# Substitutions in a minibinder against a peptidase S11 domain protein

The starting design is an 87-residue minibinder that lays helices 1 and 3 across the strands and loops of its target, a peptidase S11 D-Ala-D-Ala carboxypeptidase A C-terminal domain-containing protein.

Target: MALYENLIREEKDGTISFGDYTLEAKQKVSDFQHNGDLYKVKTFHEITKLEKNGLFVYESVPGTAVSHLDISEKEVSFFVKGNEDAQITLELEAEKEYKIFIDGTNVGKMKTNLGGKLVISTELNCEREVEVRVIKL

Starting binder: SRAEELLAALANNISSSLAIFSRLVDKYVQDPRIRQEFQQDLSAFRQEAQAILADGRDAYERLKGLLNRMRPVAVQIAEEIMKLFDQ

On helix 1, I20, F21 and L24 cover target D85, Q87, V119, S121 and T122. Helix 3 runs from L67, against target M110, to F85, against target E46, I47 and V61. All structures and binding outcomes here are computed, not measured.

Each round alters the parent, the best design so far, which is replaced only by a variant predicted to beat it. Residues belong to the binder unless marked as the target's.

1. How do R to N at position 23 and V to Y at position 75 affect the binder? R23 forms a salt bridge with target D85; V75 grazes target N113, K117 and V119. Prediction: The variant probably underperforms the parent. Y75 lies along target K117, L118 and V119, but N23 finds no lasting partner, and N13 and M82 lose contacts. These losses may outweigh the added packing.

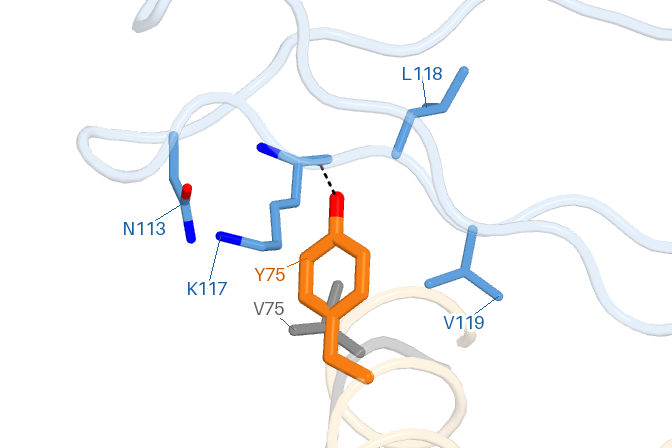
V to Y at position 75 (old side chain gray, new orange), with target N113, K117, L118 and V119 in blue. Each close-up shows one of several predicted models, with close polar atoms joined by dashes; the description keeps to bonds found in a majority of the models.

2. Does F to K at position 85 hurt binding? F85 rests against target E46, I47 and V61. Prediction: Yes, binding is expected to suffer. K85 forms a salt bridge with target E46 but leaves target V61, and M82 loses target F56 and T89. A charge pair seems a poor trade for the ring's nonpolar packing.

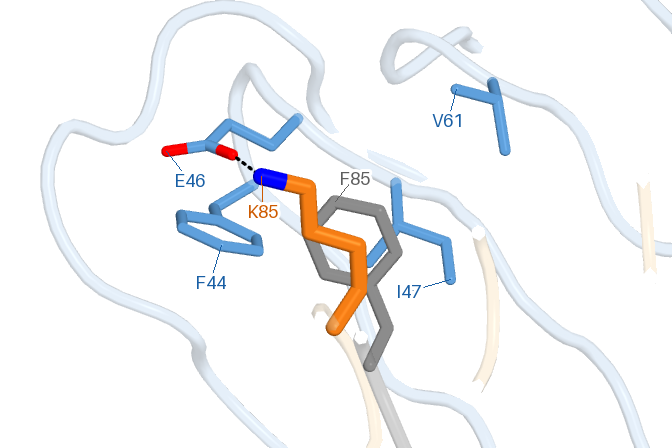
F to K at position 85, with target F44, E46, I47 and V61.

3. Which way do I to M at position 20 and F to W at position 85 shift affinity? I20 contacts target D85, S121 and T122; F85 covers target E46, I47 and V61. Prediction: Downward; affinity likely drops sharply. The binder cannot be placed reliably, so contacts offer no explanation. Either site may be sensitive to side-chain shape.

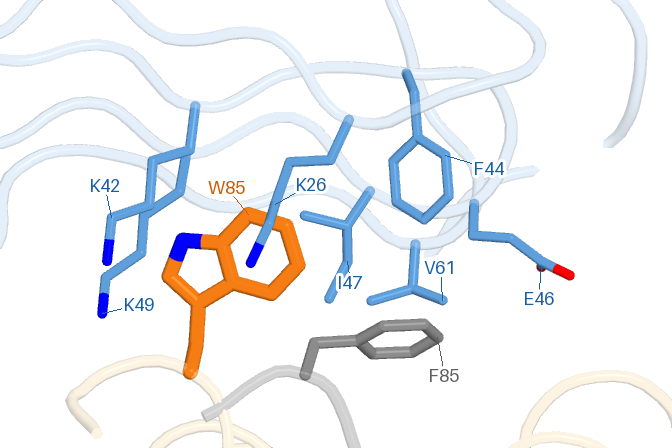
F to W at position 85, with target residues including F44, E46, I47 and V61.

4. Is a variant with V to F at position 75 and Q to Y at position 87 tighter or looser? V75 skims target N113, K117 and V119, and the binder's terminal Q87 skims target K26 and K42. Prediction: Probably looser. F75 meets target N113 and K117, Y87 holds no stable contact, and M82 slips off target F56. The contacts do not settle which substitution is responsible.

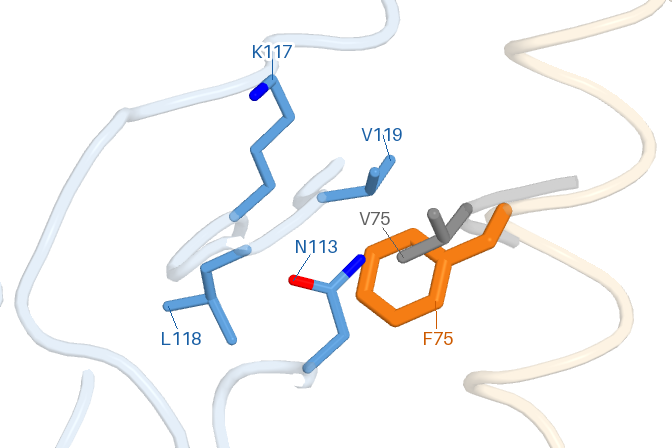
V to F at position 75, with target N113, K117, L118 and V119.

5. How would binding shift with L to S at position 24 and K to R at position 27? L24 leans on target Q87; K27 hardly reaches target E84. Prediction: It would probably strengthen, and both substitutions enter the parent. S24 hydrogen-bonds to target Q87, which I20 and F21 now also contact. R27 forms a salt bridge with target E84, and R23 moves its own bridge there from target D85. Both new residues plausibly suit this polar patch, though their effects are not separated here.

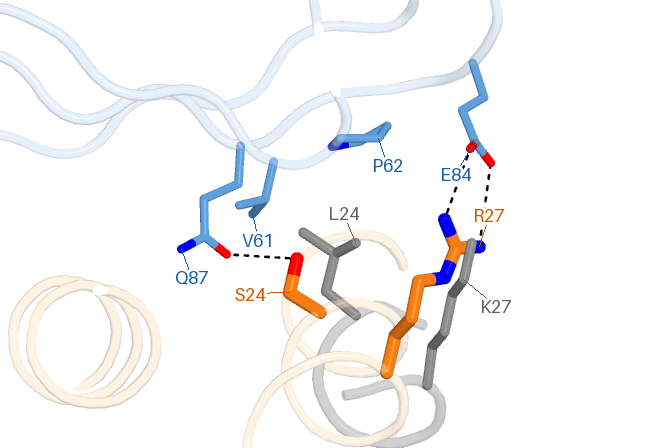
L to S at position 24 and K to R at position 27, with target V61, P62, E84 and Q87.

6. How does R to Q at position 27 compare with the parent? R27 pairs with target E84. Prediction: It probably underperforms by a wide margin. Q27 has no persistent contact, and R23 also loses its bridge to target E84. The long, charged arginine appears to secure this part of helix 1 to the acidic loop.

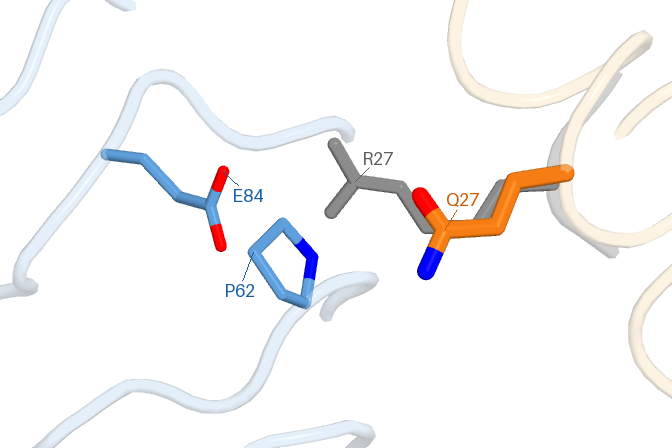
R to Q at position 27, with target P62 and E84.

7. Do R to K at position 27 and M to K at position 82 hurt binding? R27 bridges to target E84; M82 lies against target F56, T89 and K117. Prediction: Yes, modelled binding suffers greatly. K27 only brushes target E46 and E84, while K82 sits near the like charge of target K49. A lost bridge, lost packing and repulsion may all contribute.

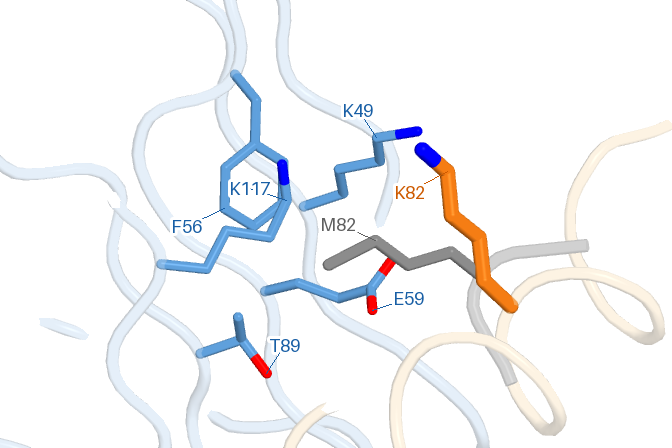
M to K at position 82, with target K49, F56, E59, T89 and K117.

8. In which direction do I to S at position 77 and A to K at position 78 move affinity? I77 scarcely meets target Q87; A78 sits against target T89. Prediction: Downward; affinity likely falls steeply. No dependable bound arrangement emerges to explain why. Lysine may crowd the space that alanine fits, or serine may destabilize the helix.

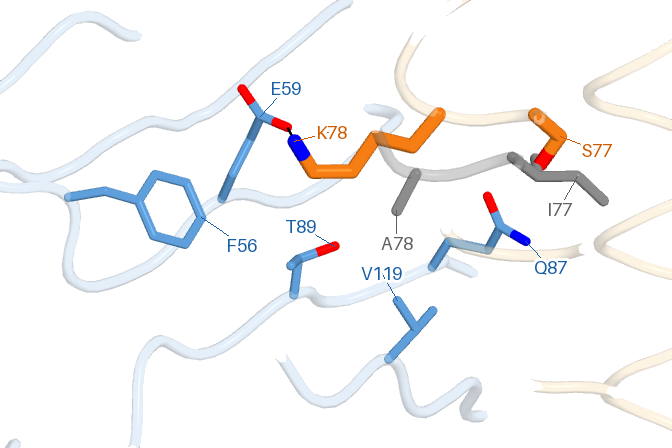
I to S at position 77 and A to K at position 78, with target F56, E59, Q87, T89 and V119.

9. Does R to K at position 23 make a tighter or looser binder? R23 bridges to target E84 and rests on target D85, hydrogen-bonding to its backbone. Prediction: Neither; computed affinity about matches the parent, which keeps R23. K23 preserves the bridge, while R27 and Y28 pick up target E46. Either positive side chain seems adequate here.

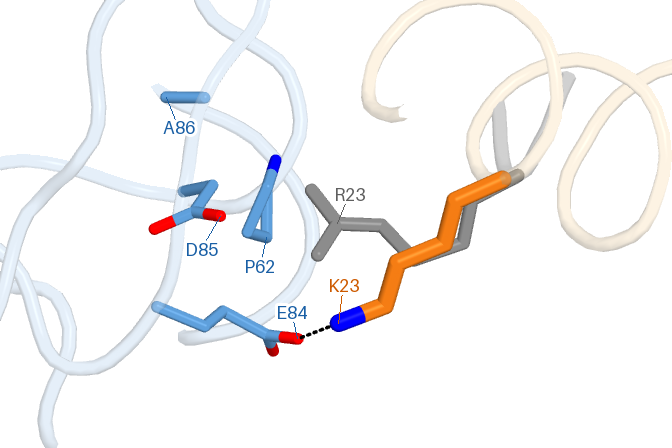
R to K at position 23, with target P62, E84, D85 and A86.

10. How would binding respond to F to E at position 21 and R to Q at position 71? F21 contacts target Q87 and V119; R71 touches target M110 and hydrogen-bonds to the backbone of target K111. Prediction: It would probably strengthen greatly, and both substitutions carry forward. Q71 nestles against target M110, L118 and V119, hydrogen-bonding to the backbone of the last. E21 makes only faint contact, and S17 loses its bond to target S121. A neutral amide may suit this lysine-flanked strand better than arginine, but neither substitution is tested alone.

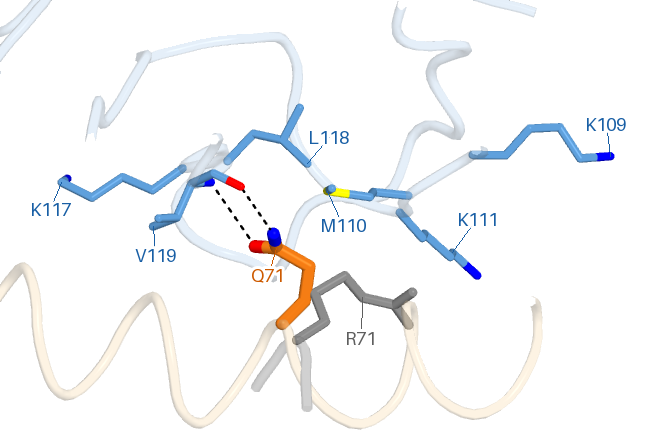
R to Q at position 71, with target K109, M110, K111, K117, L118 and V119.

11. How does Q to N at position 71 affect the binder? Q71 contacts target M110, L118 and V119. Prediction: It probably matches the parent, so Q71 stays. N71 keeps target M110 and hydrogen-bonds to the backbone of target K111, K117 and V119. Either amide apparently serves this exposed backbone.

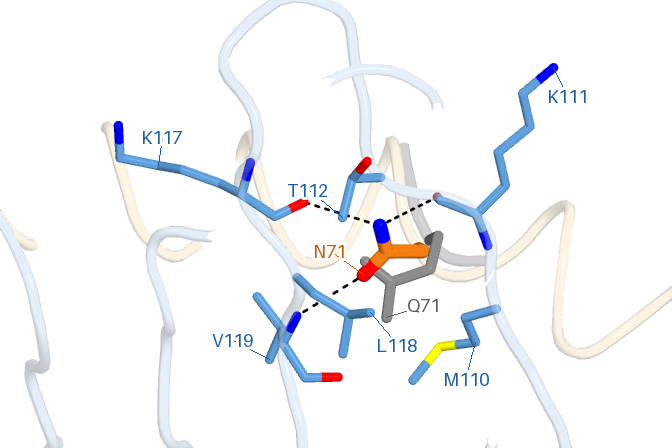
Q to N at position 71, with target residues including M110, K111, K117 and V119.

12. Is binding harmed by R to K at position 27 and A to T at position 74? R27 pairs with target E84; A74 abuts target V119. Prediction: Yes, it likely suffers. T74 retains its neighbor, but K27 fails to hold the bridge and I20 loses target Q87. The missing bridge is a plausible cause, given round 6, though threonine may contribute.

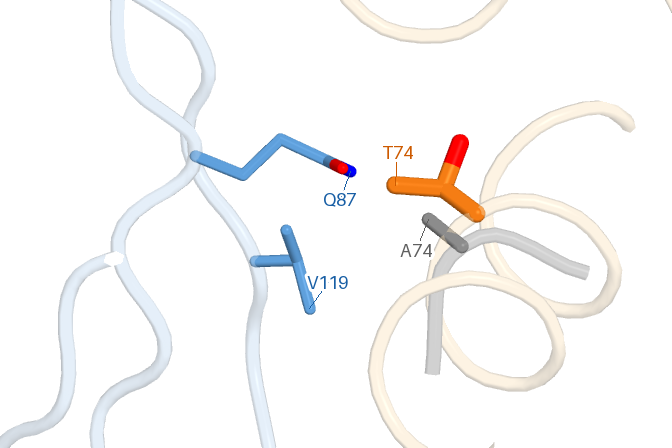
A to T at position 74, with target Q87 and V119.

13. Which way does D to Y at position 86 shift affinity? D86, just beyond helix 3, forms a salt bridge with target K49. Prediction: Neither way; affinity is likely unchanged, and D86 stays. Y86 merely grazes target K42, suggesting that this peripheral bridge is worth little.

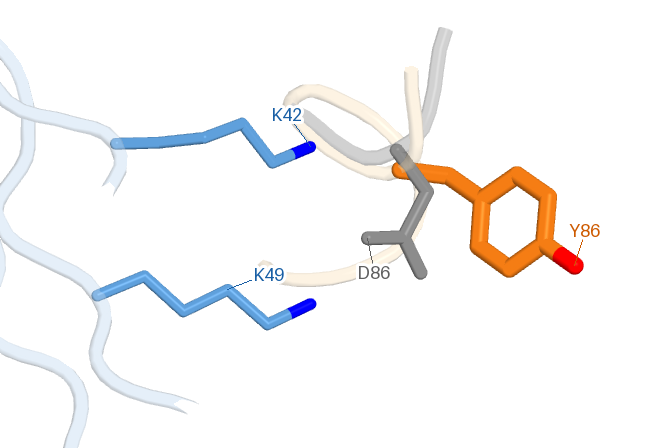
D to Y at position 86, with target K42 and K49.

14. Is the binder tighter or looser with Y to W at position 28? Y28 hydrogen-bonds to target E46 and leans on target V61. Prediction: Neither; expected affinity is about level, and Y28 stays. W28 keeps both interactions and adds target P62. Each residue offers a ring and a hydrogen-bond donor, which may explain the tie.

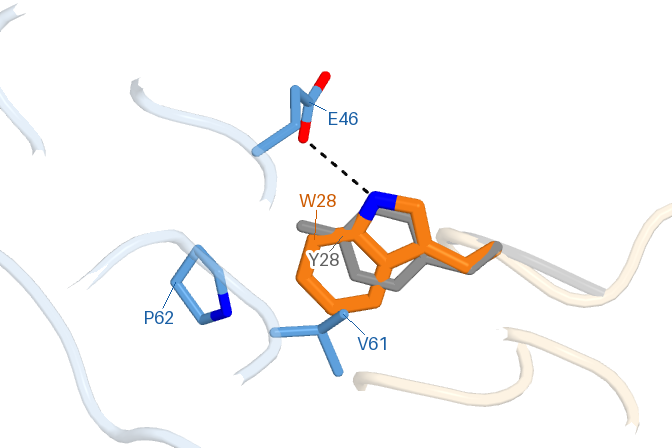
Y to W at position 28, with target E46, V61 and P62.

15. How would binding shift with I to V at position 20 and R to T at position 27? I20 fits among target D85, A86, Q87, S121 and T122; R27 bridges to target E84. Prediction: It would likely weaken severely. V20 reaches only target Q87 and S121, T27 has no regular partner, and S16 loses its hydrogen bond to target E123. Shortening both side chains probably loosens helix 1.

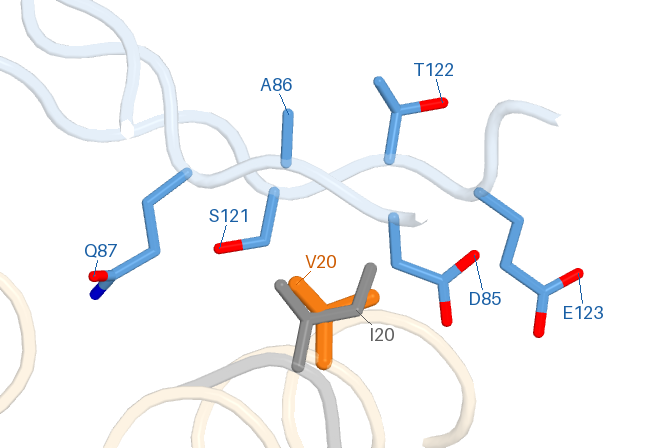
I to V at position 20, with target D85, A86, Q87, S121, T122 and E123.

16. How do S to L at position 17 and D to W at position 86 compare with the parent? S17 lightly touches target S121; D86 pairs with target K49. Prediction: The variant probably underperforms. L17 presses on target S121, and the backbones of L17 and W86 hydrogen-bond to target S121 and K42 respectively. However, S16, I20 and L67 lose contacts. Since position 86 tolerates tyrosine, crowding by leucine is a reasonable but untested explanation.

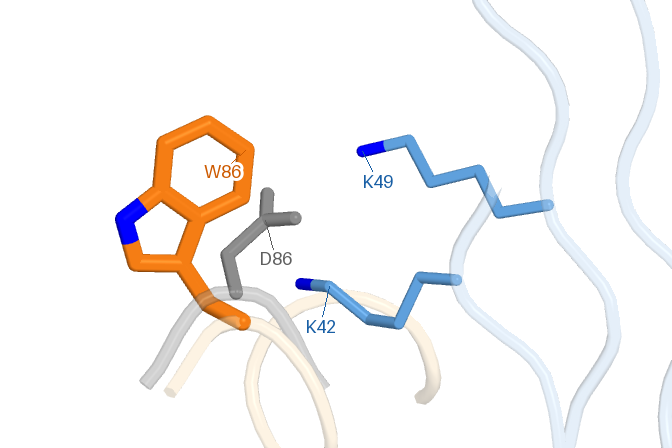
D to W at position 86, with target K42 and K49.

17. Do A to L at position 78 and F to M at position 85 hurt binding? A78 meets target T89; F85 spans target F44, E46, I47 and V61. Prediction: Yes, binding is expected to suffer. L78 reaches target V61, Q87 and V119, but M85 gives up target F44 and I47, and M82 loses target F56. Removing the ring, adding bulk at position 78, or both may spoil the fit.

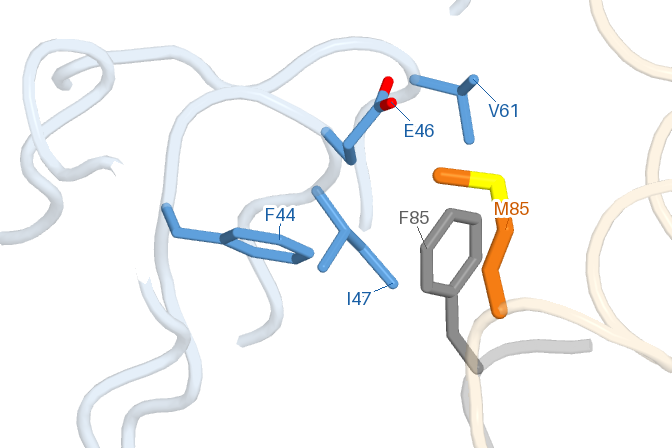
F to M at position 85, with target F44, E46, I47 and V61.

18. In which direction do V to W at position 75 and I to T at position 77 move affinity? V75 rests on target K117; I77 just brushes target Q87. Prediction: Neither; affinity likely holds, and the parent stands. W75 contacts target T112, N113 and K117, bonding to the backbone of the last, while T77 remains marginal. M82 loses target T89, which may offset any gain.

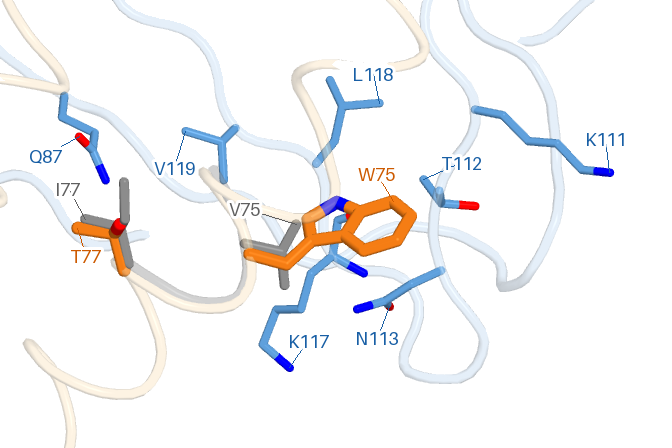
V to W at position 75 and I to T at position 77, with target residues including Q87, T112, N113 and K117.

19. How would binding change with K to Q at position 64? K64, on helix 3, lies near the likewise positive target K109. Prediction: It would probably strengthen, and the substitution is kept. Q64 lies against target K109 and hydrogen-bonds to its backbone, apparently replacing repulsion with a favorable contact.

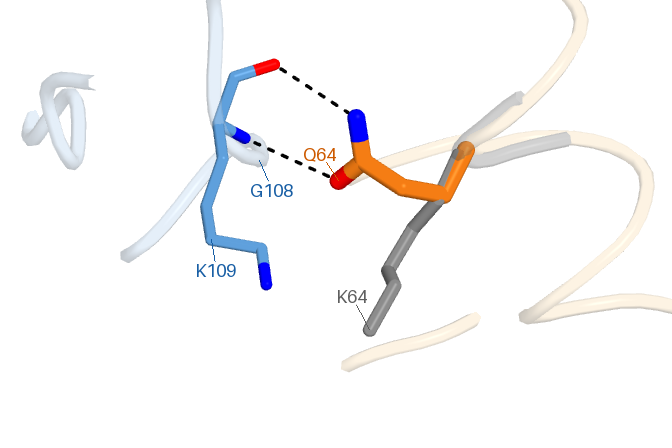
K to Q at position 64, with target G108 and K109.

The best design overall comes from round 19 and carries E21, S24, R27, Q64 and Q71. It is predicted to bind far better than the starting design, with a confidently modelled interface.

Final binder: SRAEELLAALANNISSSLAIESRSVDRYVQDPRIRQEFQQDLSAFRQEAQAILADGRDAYERLQGLLNRMQPVAVQIAEEIMKLFDQ

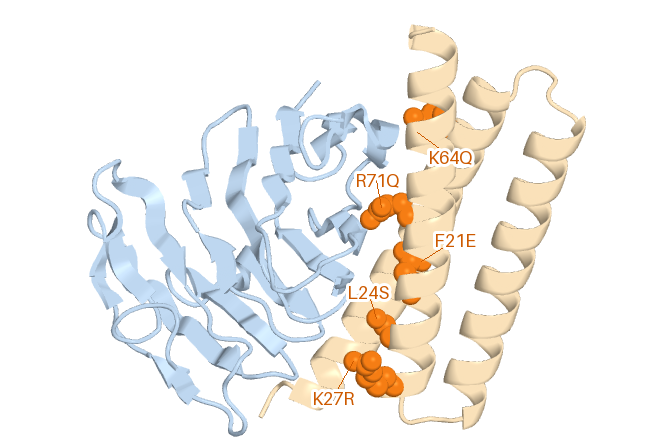
The final complex, with the target pale blue, the binder pale orange and side chains that differ from the start as orange spheres.

On helix 1, the predictions favor positive charge facing the acidic loop at target E84 and D85. Position 27 wants arginine, while position 23 accepts arginine or lysine. Position 28 takes tyrosine or tryptophan against target E46 and V61. Isoleucine at 20, glutamate at 21 and serine at 24 are also favored, although their evidence comes only from paired substitutions.

On helix 3, the predictions favor neutral amides that can bond to backbone among the target's lysines: glutamine at 64, and glutamine or asparagine at 71. Farther along they favor nonpolar packing, with phenylalanine at 85 and, on paired evidence, methionine at 82 and small alanines at 74 and 78. Aromatic residues at 75 or 86 bring no predicted gain in the variants tried. The designs to avoid are those that give up the bridge from R27 to target E84, replace F85, or point positive charge toward target K49 or K109.